# Designing a minibinder for a Roseobacteraceae DUF6036 protein

The binder covers a mostly helical surface of a DUF6036 domain-containing protein from Roseobacteraceae, where nonpolar side chains lie among charged and polar ones. All structures here are computer models, and the binding outcomes are predicted from them rather than measured.

Target: MRRAEVAHIVRAAKAITSEREFVLIGSQAAHLSIENLPPEMLQSGELDIYPLRHPDLADLLDGAIGEGSSFHATRGYYAQGVGPETAKLPEGWKDRAIRVSTPPMDGAVAIAPEIHDLCASKAVANRPKDREYIEAAITAKIVEPMILNKRIGQVEGVDADVLDVVRGWLSSFA

Starting binder, 63 residues: NKEEEKEFKEALKLVEKAIKKGGTKKYSKKELEIYKNQLIELWKNGEYEETKFLVEFIKSLLQ

Predicted complex (target, then binder):
């Protein structure tokens, strides 16, 4: 997915919901903080999004511009309406979050976790795609393994055996 | 254009009918009122592409 496509979804979300501020999570949220993403970080056509002040309107976004909508059929990319609990983010992530408003967003504001917080949420999810994404980010010098390991320790509610697996995997980069 | 206006009016009638019936099995009256209000707001503001997407969503959930 491309940076201009992210901006288009955010602008459409503002128009559809009448909300101004949107939280982006998932793989394509990295476009808010990182200018040049390696190919492994660009693979999804899905932008995970919810309105900051009215997260319950995420279902409206999912219905209007989500997967299987005519928006998706026409554009090849789509919104996934999510909730604040969908990503397990590190404590304090809101204070580190990136806020972006560009002319294509037409007055809307996109908010994304800082890249180590985003990758921490993906690390604890620990799917093969999450590991590939994080490896590419480390190789490209976008993510520092020591910082990521610290942020993983700040994610609440993670199963202890999941943490053990994830931290074992991360030690291979140190 | 006239086709966009026709589609808008059809979706508006569908959602208004569902609201008058007190909602549907899947969608409360309150939820449908939000969808109606956003449909009207989009049309009023000249957001015709977004109006089309919301029209299609309303038709899919009420047909």
């Amino acid at each position: 997915m491309r940076r201009a496509e992210v901006a288009h979804i955010v602008r459409a979300a503002k128009a559809i919901t009448s909300e101004r501020e949107f939280v982006l999570i998932g793989s394509q949220a990295a476009h808010l903080s990182i200018e040049n993403l390696p190919p492994e970080m660009l693979q999804s056509g899905e932008l995970d999004i919810y309105p900051l002040r009215h997260p319950d309107l995420a279902d409206l976004l999912d219905g209007a511009i989500g997967e299987g909508s005519s928006f998706h059929a026409t554009r090849g990319y789509y919104a996934q309406g999510v909730g604040p609990e969908t990503a397990k983010l590190p404590e304090g992530w809101k204070d580190r979050a990136i806020r972006v408003s560009t002319p294509p967003m037409d007055g809307a504001v996109a908010i994304a976790p800082e890249i180590h917080d985003l990758c921490a949420s993906k690390a604890v999810a620990n799917r093969p795609k999450d590991r590939e994404y994080i490896e590419a980010a480390i190789t490209a010098k976008i993510v520092e393994p020591m910082i990521l390991n610290k942020r993983i320790g700040q994610v609440e509610g993670v199963d202890a055996d999941v943490l053990d697996v994830v931290r074992g995997w991360l030690s291979s980069f140190a | 254009n006239k086709e966009e206006e026709k589609e808008f009016k059809e979706a508006l009638k569908l959602v208004e009918k569902a609201i008058k019936k007190g909602g549907t099995k899947k969608y409360s009256k309150k939820e449908l009122e939000i969808y109606k209000n956003q449909l009207i707001e989009l049309w009023k503001n000249g957001e015709y592409e977004e109006t089309k997407f919301l029209v299609e969503f309303i038709k899919s959930l009420l047909q």

Binder helices 2 and 3 face target residues 11–18 and 57–75. Every change is to the binder, and each trial is made on, and compared with, the best design so far: the incumbent.

## Trial 1

What does Y35F+L42E do in helix 2?

Prediction: Computed binding goes down sharply. Y35 had rested on target L60 and L42 on A15 and I16, but the variant cannot be placed reliably. Charge against that nonpolar patch is a plausible cause, though neither change is tested alone.

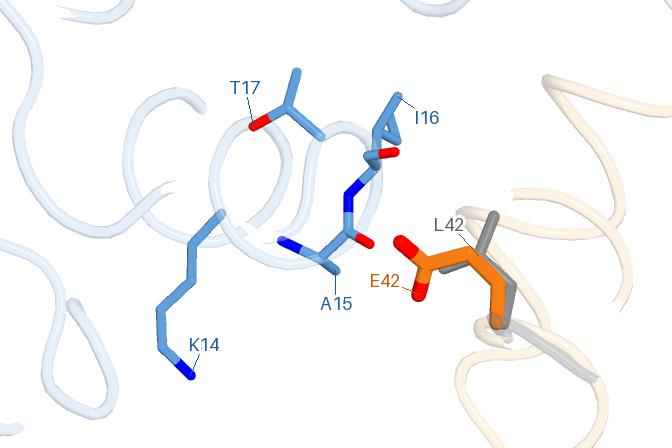
L42E, overlaid on the earlier pose near target K14–T17, with the old side chain gray, the new one orange and target residues blue. In every panel, a dashed line is a polar contact in that particular model; the discussion ignores those that don't recur across predictions.

## Trial 2

How does E56L fare in helix 3?

Prediction: The variant is predicted to bind far more weakly, and its position is uncertain. Glutamate had hydrogen-bonded to target S70. Leucine cannot, and its greasy bulk may also suit this polar spot poorly.

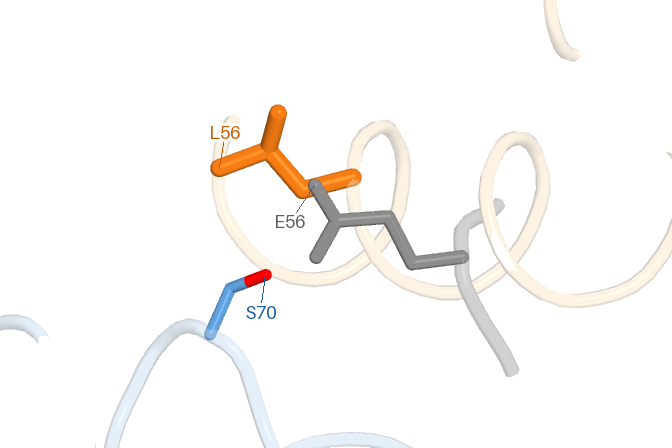
E56L beside target S70.

## Trial 3

What follows from the loop change Y27K?

Prediction: It is expected to enhance affinity greatly. Tyrosine had no lasting contact, whereas lysine forms a salt bridge with target D59, the likely source of the gain. Binder I34 also picks up target L57, and Q38 reaches T17. K27 joins the incumbent.

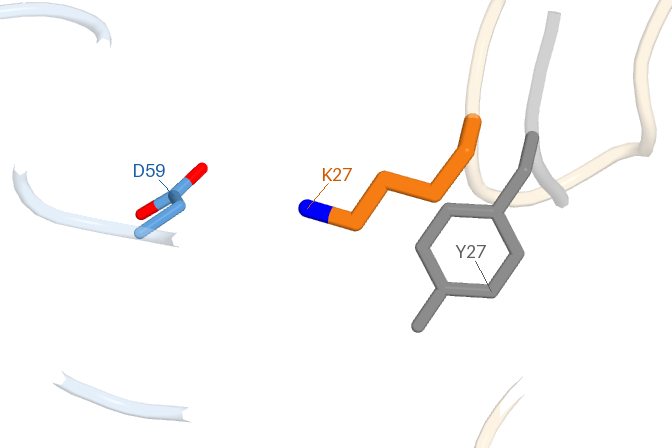
Y27K beside target D59.

## Trial 4

How does Q38R+F53A+F57Y affect helices 2 and 3?

Prediction: Computed binding goes up. R38 trades glutamine's hydrogen bond to target S18 for packing, and bonds to the backbone of A15 as well as I16. A53 keeps target A64 but releases I65 and F71, while Y57 adds A64 to its contacts with L60 and G63. All three carry forward, their separate contributions unknown.

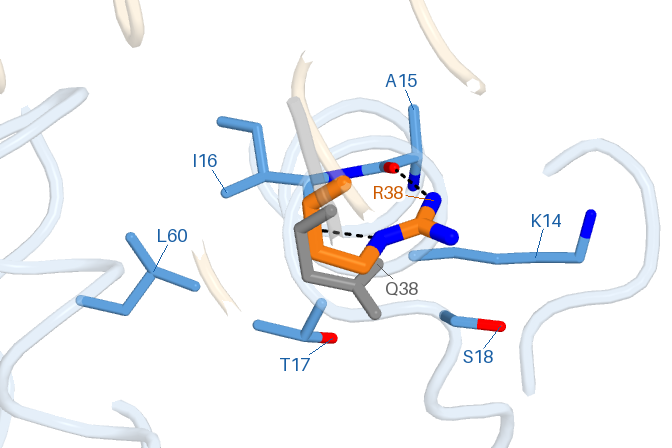
Q38R with target K14–S18 and L60.

## Trial 5

What happens with Y57H in helix 3?

Prediction: The change is computed to be strongly unfavorable. Histidine keeps target G63 and A64 but loses L60, and binder E47 loses its salt bridge to target R11. The smaller, more polar ring probably covers this nonpolar patch less well.

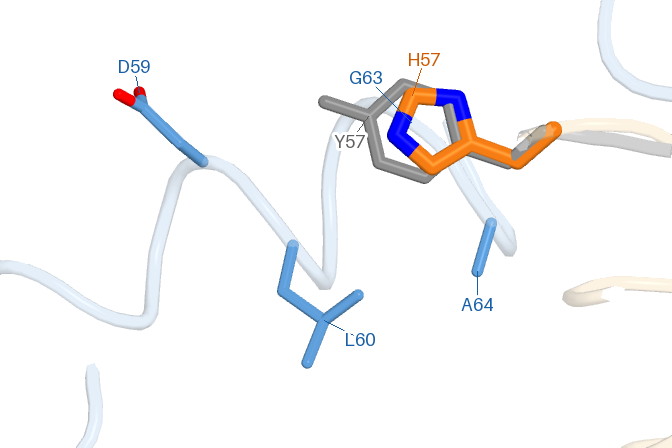
Y57H with target D59, L60, G63 and A64.

## Trial 6

What does K27E+E47Y+A53E do across two loops and helix 3?

Prediction: A large drop in affinity is expected, and no dependable binding position emerges. K27, only grazing target D59 in this incumbent, takes on that residue's negative charge. Tyrosine cannot keep E47's salt bridge to target R11, and E53 brings charge toward nonpolar A64. Any of these could contribute.

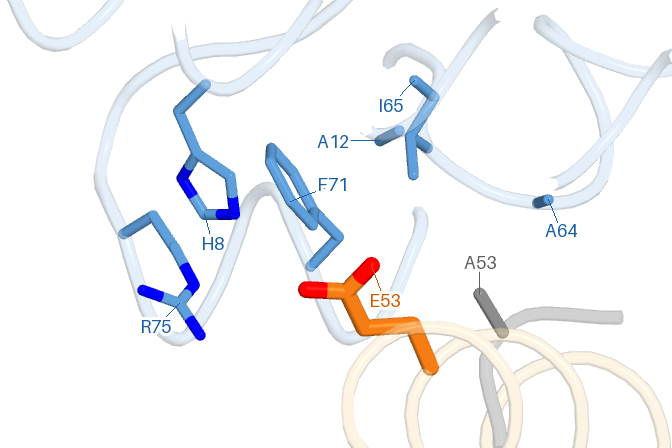
A53E with target H8, A12, A64, I65, F71 and R75.

## Trial 7

How does R38E+E49K+K52A fare in helices 2 and 3?

Prediction: Computed binding goes down steeply, leaving the complex poorly defined. Glutamate cannot donate R38's hydrogen bonds to the target backbone, and K49 would face target R75 with like charge where E49 made a salt bridge. K52 only brushed target S70, so the two charge reversals are likelier causes.

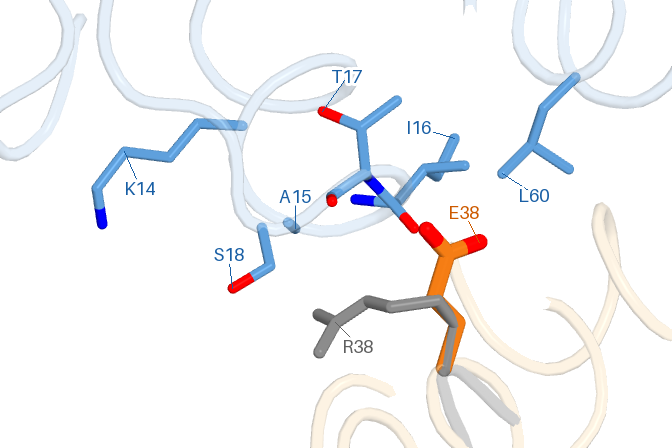
R38E, overlaid on the earlier pose, with target K14–S18 and L60.

## Trial 8

What comes of Y35L+R38Q+E56A in the same two helices?

Prediction: This variant is predicted to bind more weakly. L35 scarcely reaches target L60, Q38 bonds to I16 and S18 but no longer to A15, and A56 gives up the hydrogen bond to S70. The complex still forms in the model, so losing that bond may not fully explain trial 2.

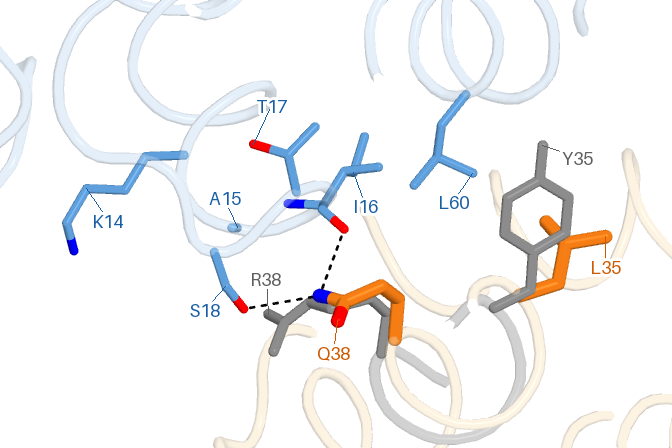
R38Q and Y35L with target K14–S18 and L60.

## Trial 9

What is the effect of E41Y in helix 2 with E50L in helix 3?

Prediction: The pair is computed to be favorable. Position 41 goes from no stable contact to a light touch on target A15. L50 gives up the R11 salt bridge and the A15 contact, keeps A12 and I16, and gains F71. Leucine plausibly suits these nonpolar neighbors, though its effect is not isolated. Both changes enter the incumbent.

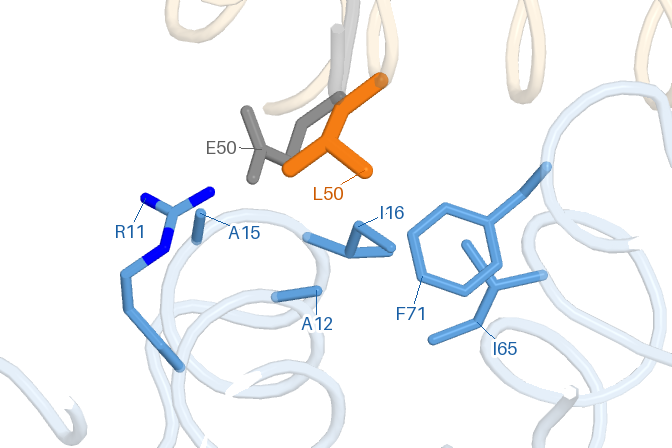
E50L with target R11, A12, A15, I16, I65 and F71.

## Trial 10

How does R38A+A53F+E56D play out in helices 2 and 3?

Prediction: These changes are expected to reduce affinity. A38 loses arginine's backbone hydrogen bonds, while D56 keeps the bond to target S70. F53, previously a lightly touching alanine, lies against target S70, F71 and T74. Binder L50 loses I16 and F71, perhaps through crowding, and K27's salt bridge to D59 disappears.

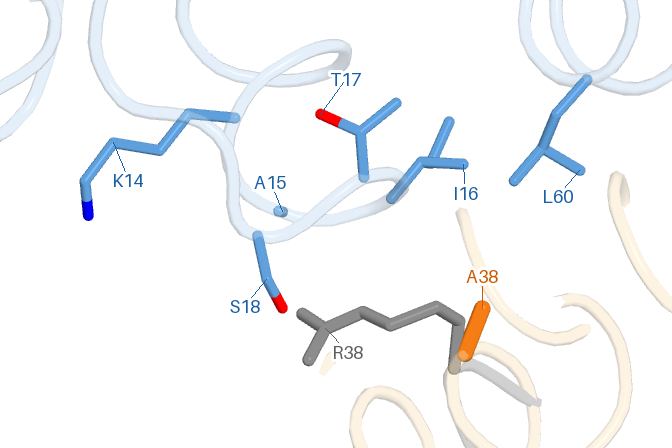
R38A with target K14–S18 and L60.

## Trial 11

What does K6R+I34F+V55G do, with one change per helix?

Prediction: Computed binding stays about level, and the incumbent stands. Positions 6 and 55 make no consistent target contact before or after. F34 adds target T17 and L60 to isoleucine's contact with L57, without a net gain.

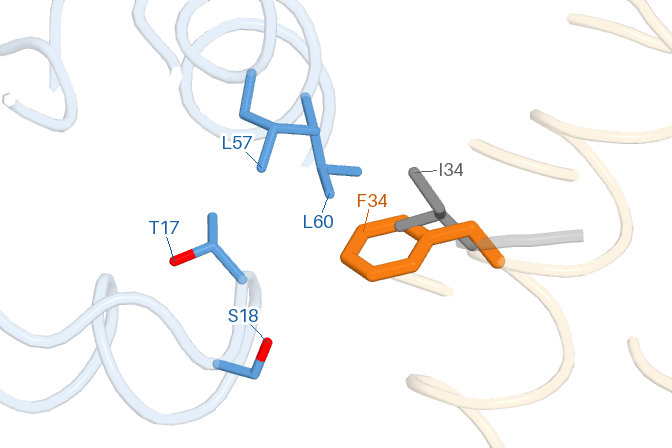
I34F with target T17, S18, L57 and L60.

## Trial 12

How does E4V fare in helix 1?

Prediction: Affinity is expected to hold steady, so the change is not kept. Neither side chain engages the target.

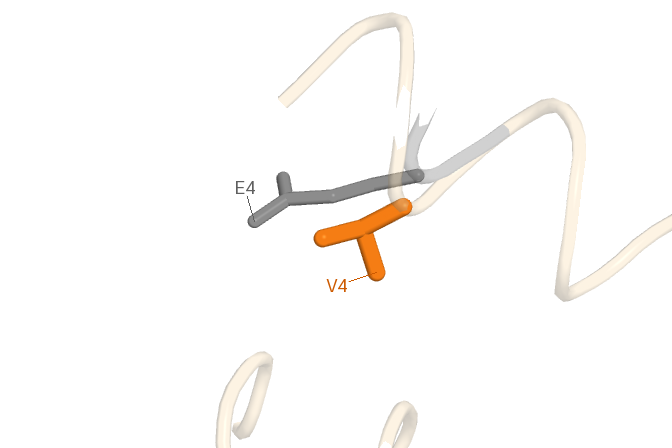
E4V, with no target residue near enough to show.

## Trial 13

What happens with L42F+E49M+E56K in helices 2 and 3?

Prediction: The combination is computed to be highly unfavorable, with no trustworthy placement. It removes E49's bridge to target R75, replaces the acid that bonded to S70, and enlarges the side chain resting on A15. These effects cannot be separated.

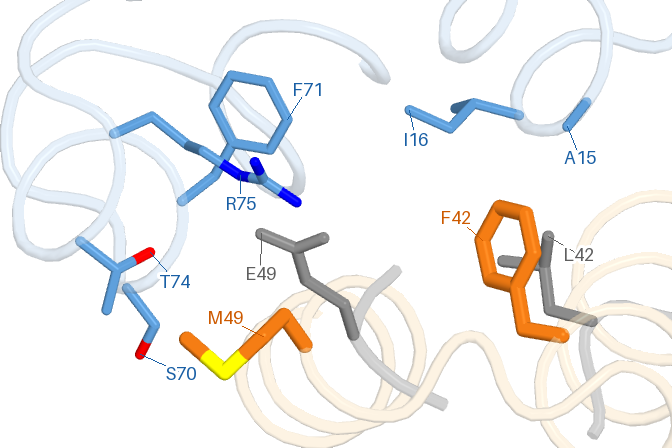
E49M and L42F with target A15, I16, S70, F71, T74 and R75.

## Trial 14

What does Y57T do in helix 3?

Prediction: The variant is predicted to bind much more weakly. Threonine hydrogen-bonds to the backbone of target G63 and A64 but, like histidine, loses L60. The new bonds apparently cannot replace a large ring's nonpolar coverage.

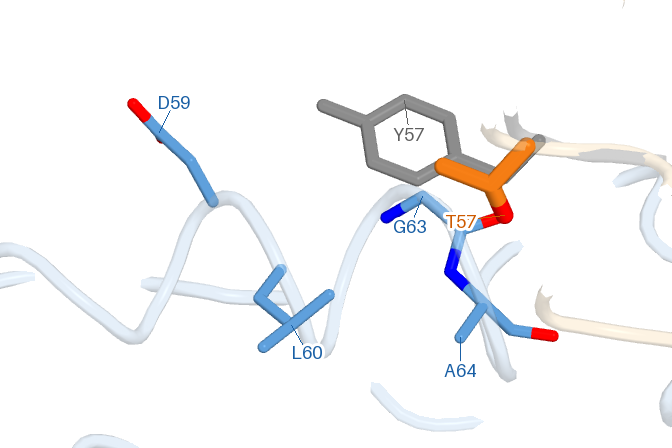
Y57T with target D59, L60, G63 and A64.

## Trial 15

What about K6R alone in helix 1?

Prediction: Computed binding hardly moves, and K6 stays. Both side chains are positive, and neither holds a target contact.

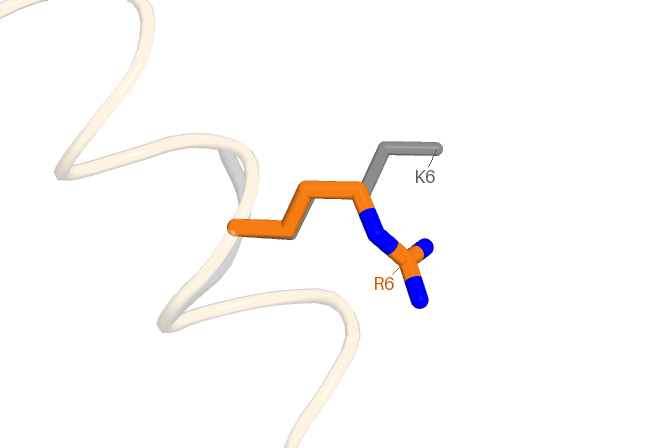
K6R, with no target residue close enough to draw.

## Trial 16

How does L42F+K52L+A53Q affect helices 2 and 3?

Prediction: It is expected to reduce affinity severely, and the binder's placement becomes unclear. L42 had rested on target A15, while K52 and A53 only skimmed the surface around S70. L42F also appears in trial 13, so its bulk is suspect, but polar Q53 near target A64 and F71 could matter too.

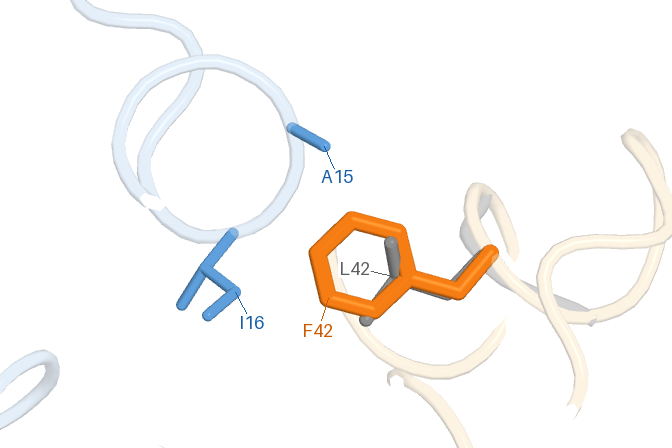
L42F, overlaid on the earlier pose, with target A15 and I16.

## Trial 17

What does I34F do alone in helix 2?

Prediction: The change is computed to be roughly neutral and is not adopted. The ring again extends from target L57 to T17 and L60, while binder R38 loses its packing against I16. Wider contact need not mean tighter predicted binding.

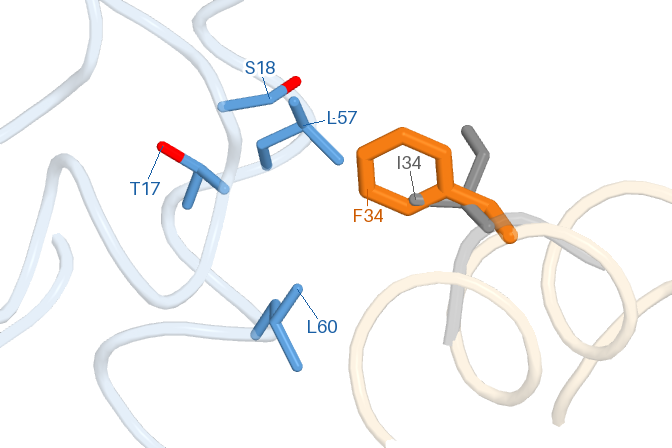
I34F with target T17, S18, L57 and L60.

## Trial 18

What follows from Y41F+E47D+L54H, spanning helix 2, a loop and helix 3?

Prediction: Computed binding goes far down, and the complex is too uncertain to interpret. Y41 had only grazed target A15, and L54 target L60 and A64. Aspartate may be too short for E47's bridge to target R11, or histidine may disturb nonpolar packing, but neither idea is tested separately.

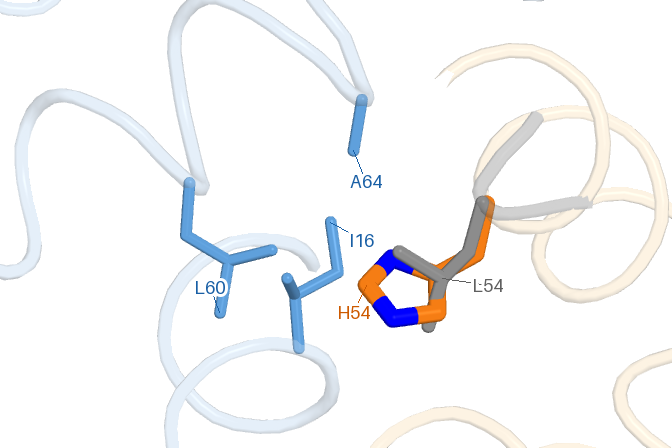
L54H, overlaid on the earlier pose, with target I16, L60 and A64.

## The resulting design

The best design comes from trial 9 and carries Y27K+Q38R+E41Y+E50L+F53A+F57Y. It is predicted to bind far more tightly than the start, with a confidently modeled interface.

Final binder: NKEEEKEFKEALKLVEKAIKKGGTKKKSKKELEIYKNRLIYLWKNGEYELTKALVEYIKSLLQ

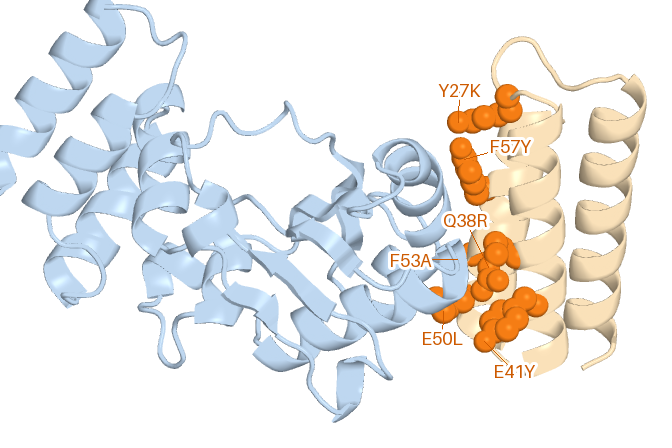
The final complex, with the target pale blue, the binder pale orange and side chains that differ from the start as orange spheres.

## What this target wants

The predictions favor nonpolar packing framed by matching polar partners. The clearest single-change evidence supports lysine at binder 27 for target D59, a large aromatic at 57 to cover L60 and G63, and glutamate over leucine at 56 beside S70.

Combined changes suggest arginine at 38 to bond with the target backbone at A15 and I16, leucine at 50 against A12, I16 and F71, and a small side chain at 53. The favored design also retains Y35 on target L60, L42 on A15, and glutamates at 47 and 49 for R11 and R75. Position 34 accepts isoleucine or phenylalanine against target L57.

The models argue against smaller polar residues at 57 and, less directly, against charge reversals at 27, 38 and 49, charge or extra bulk at 42, and polar side chains at 53. The helix 1 changes tested offer no predicted gain.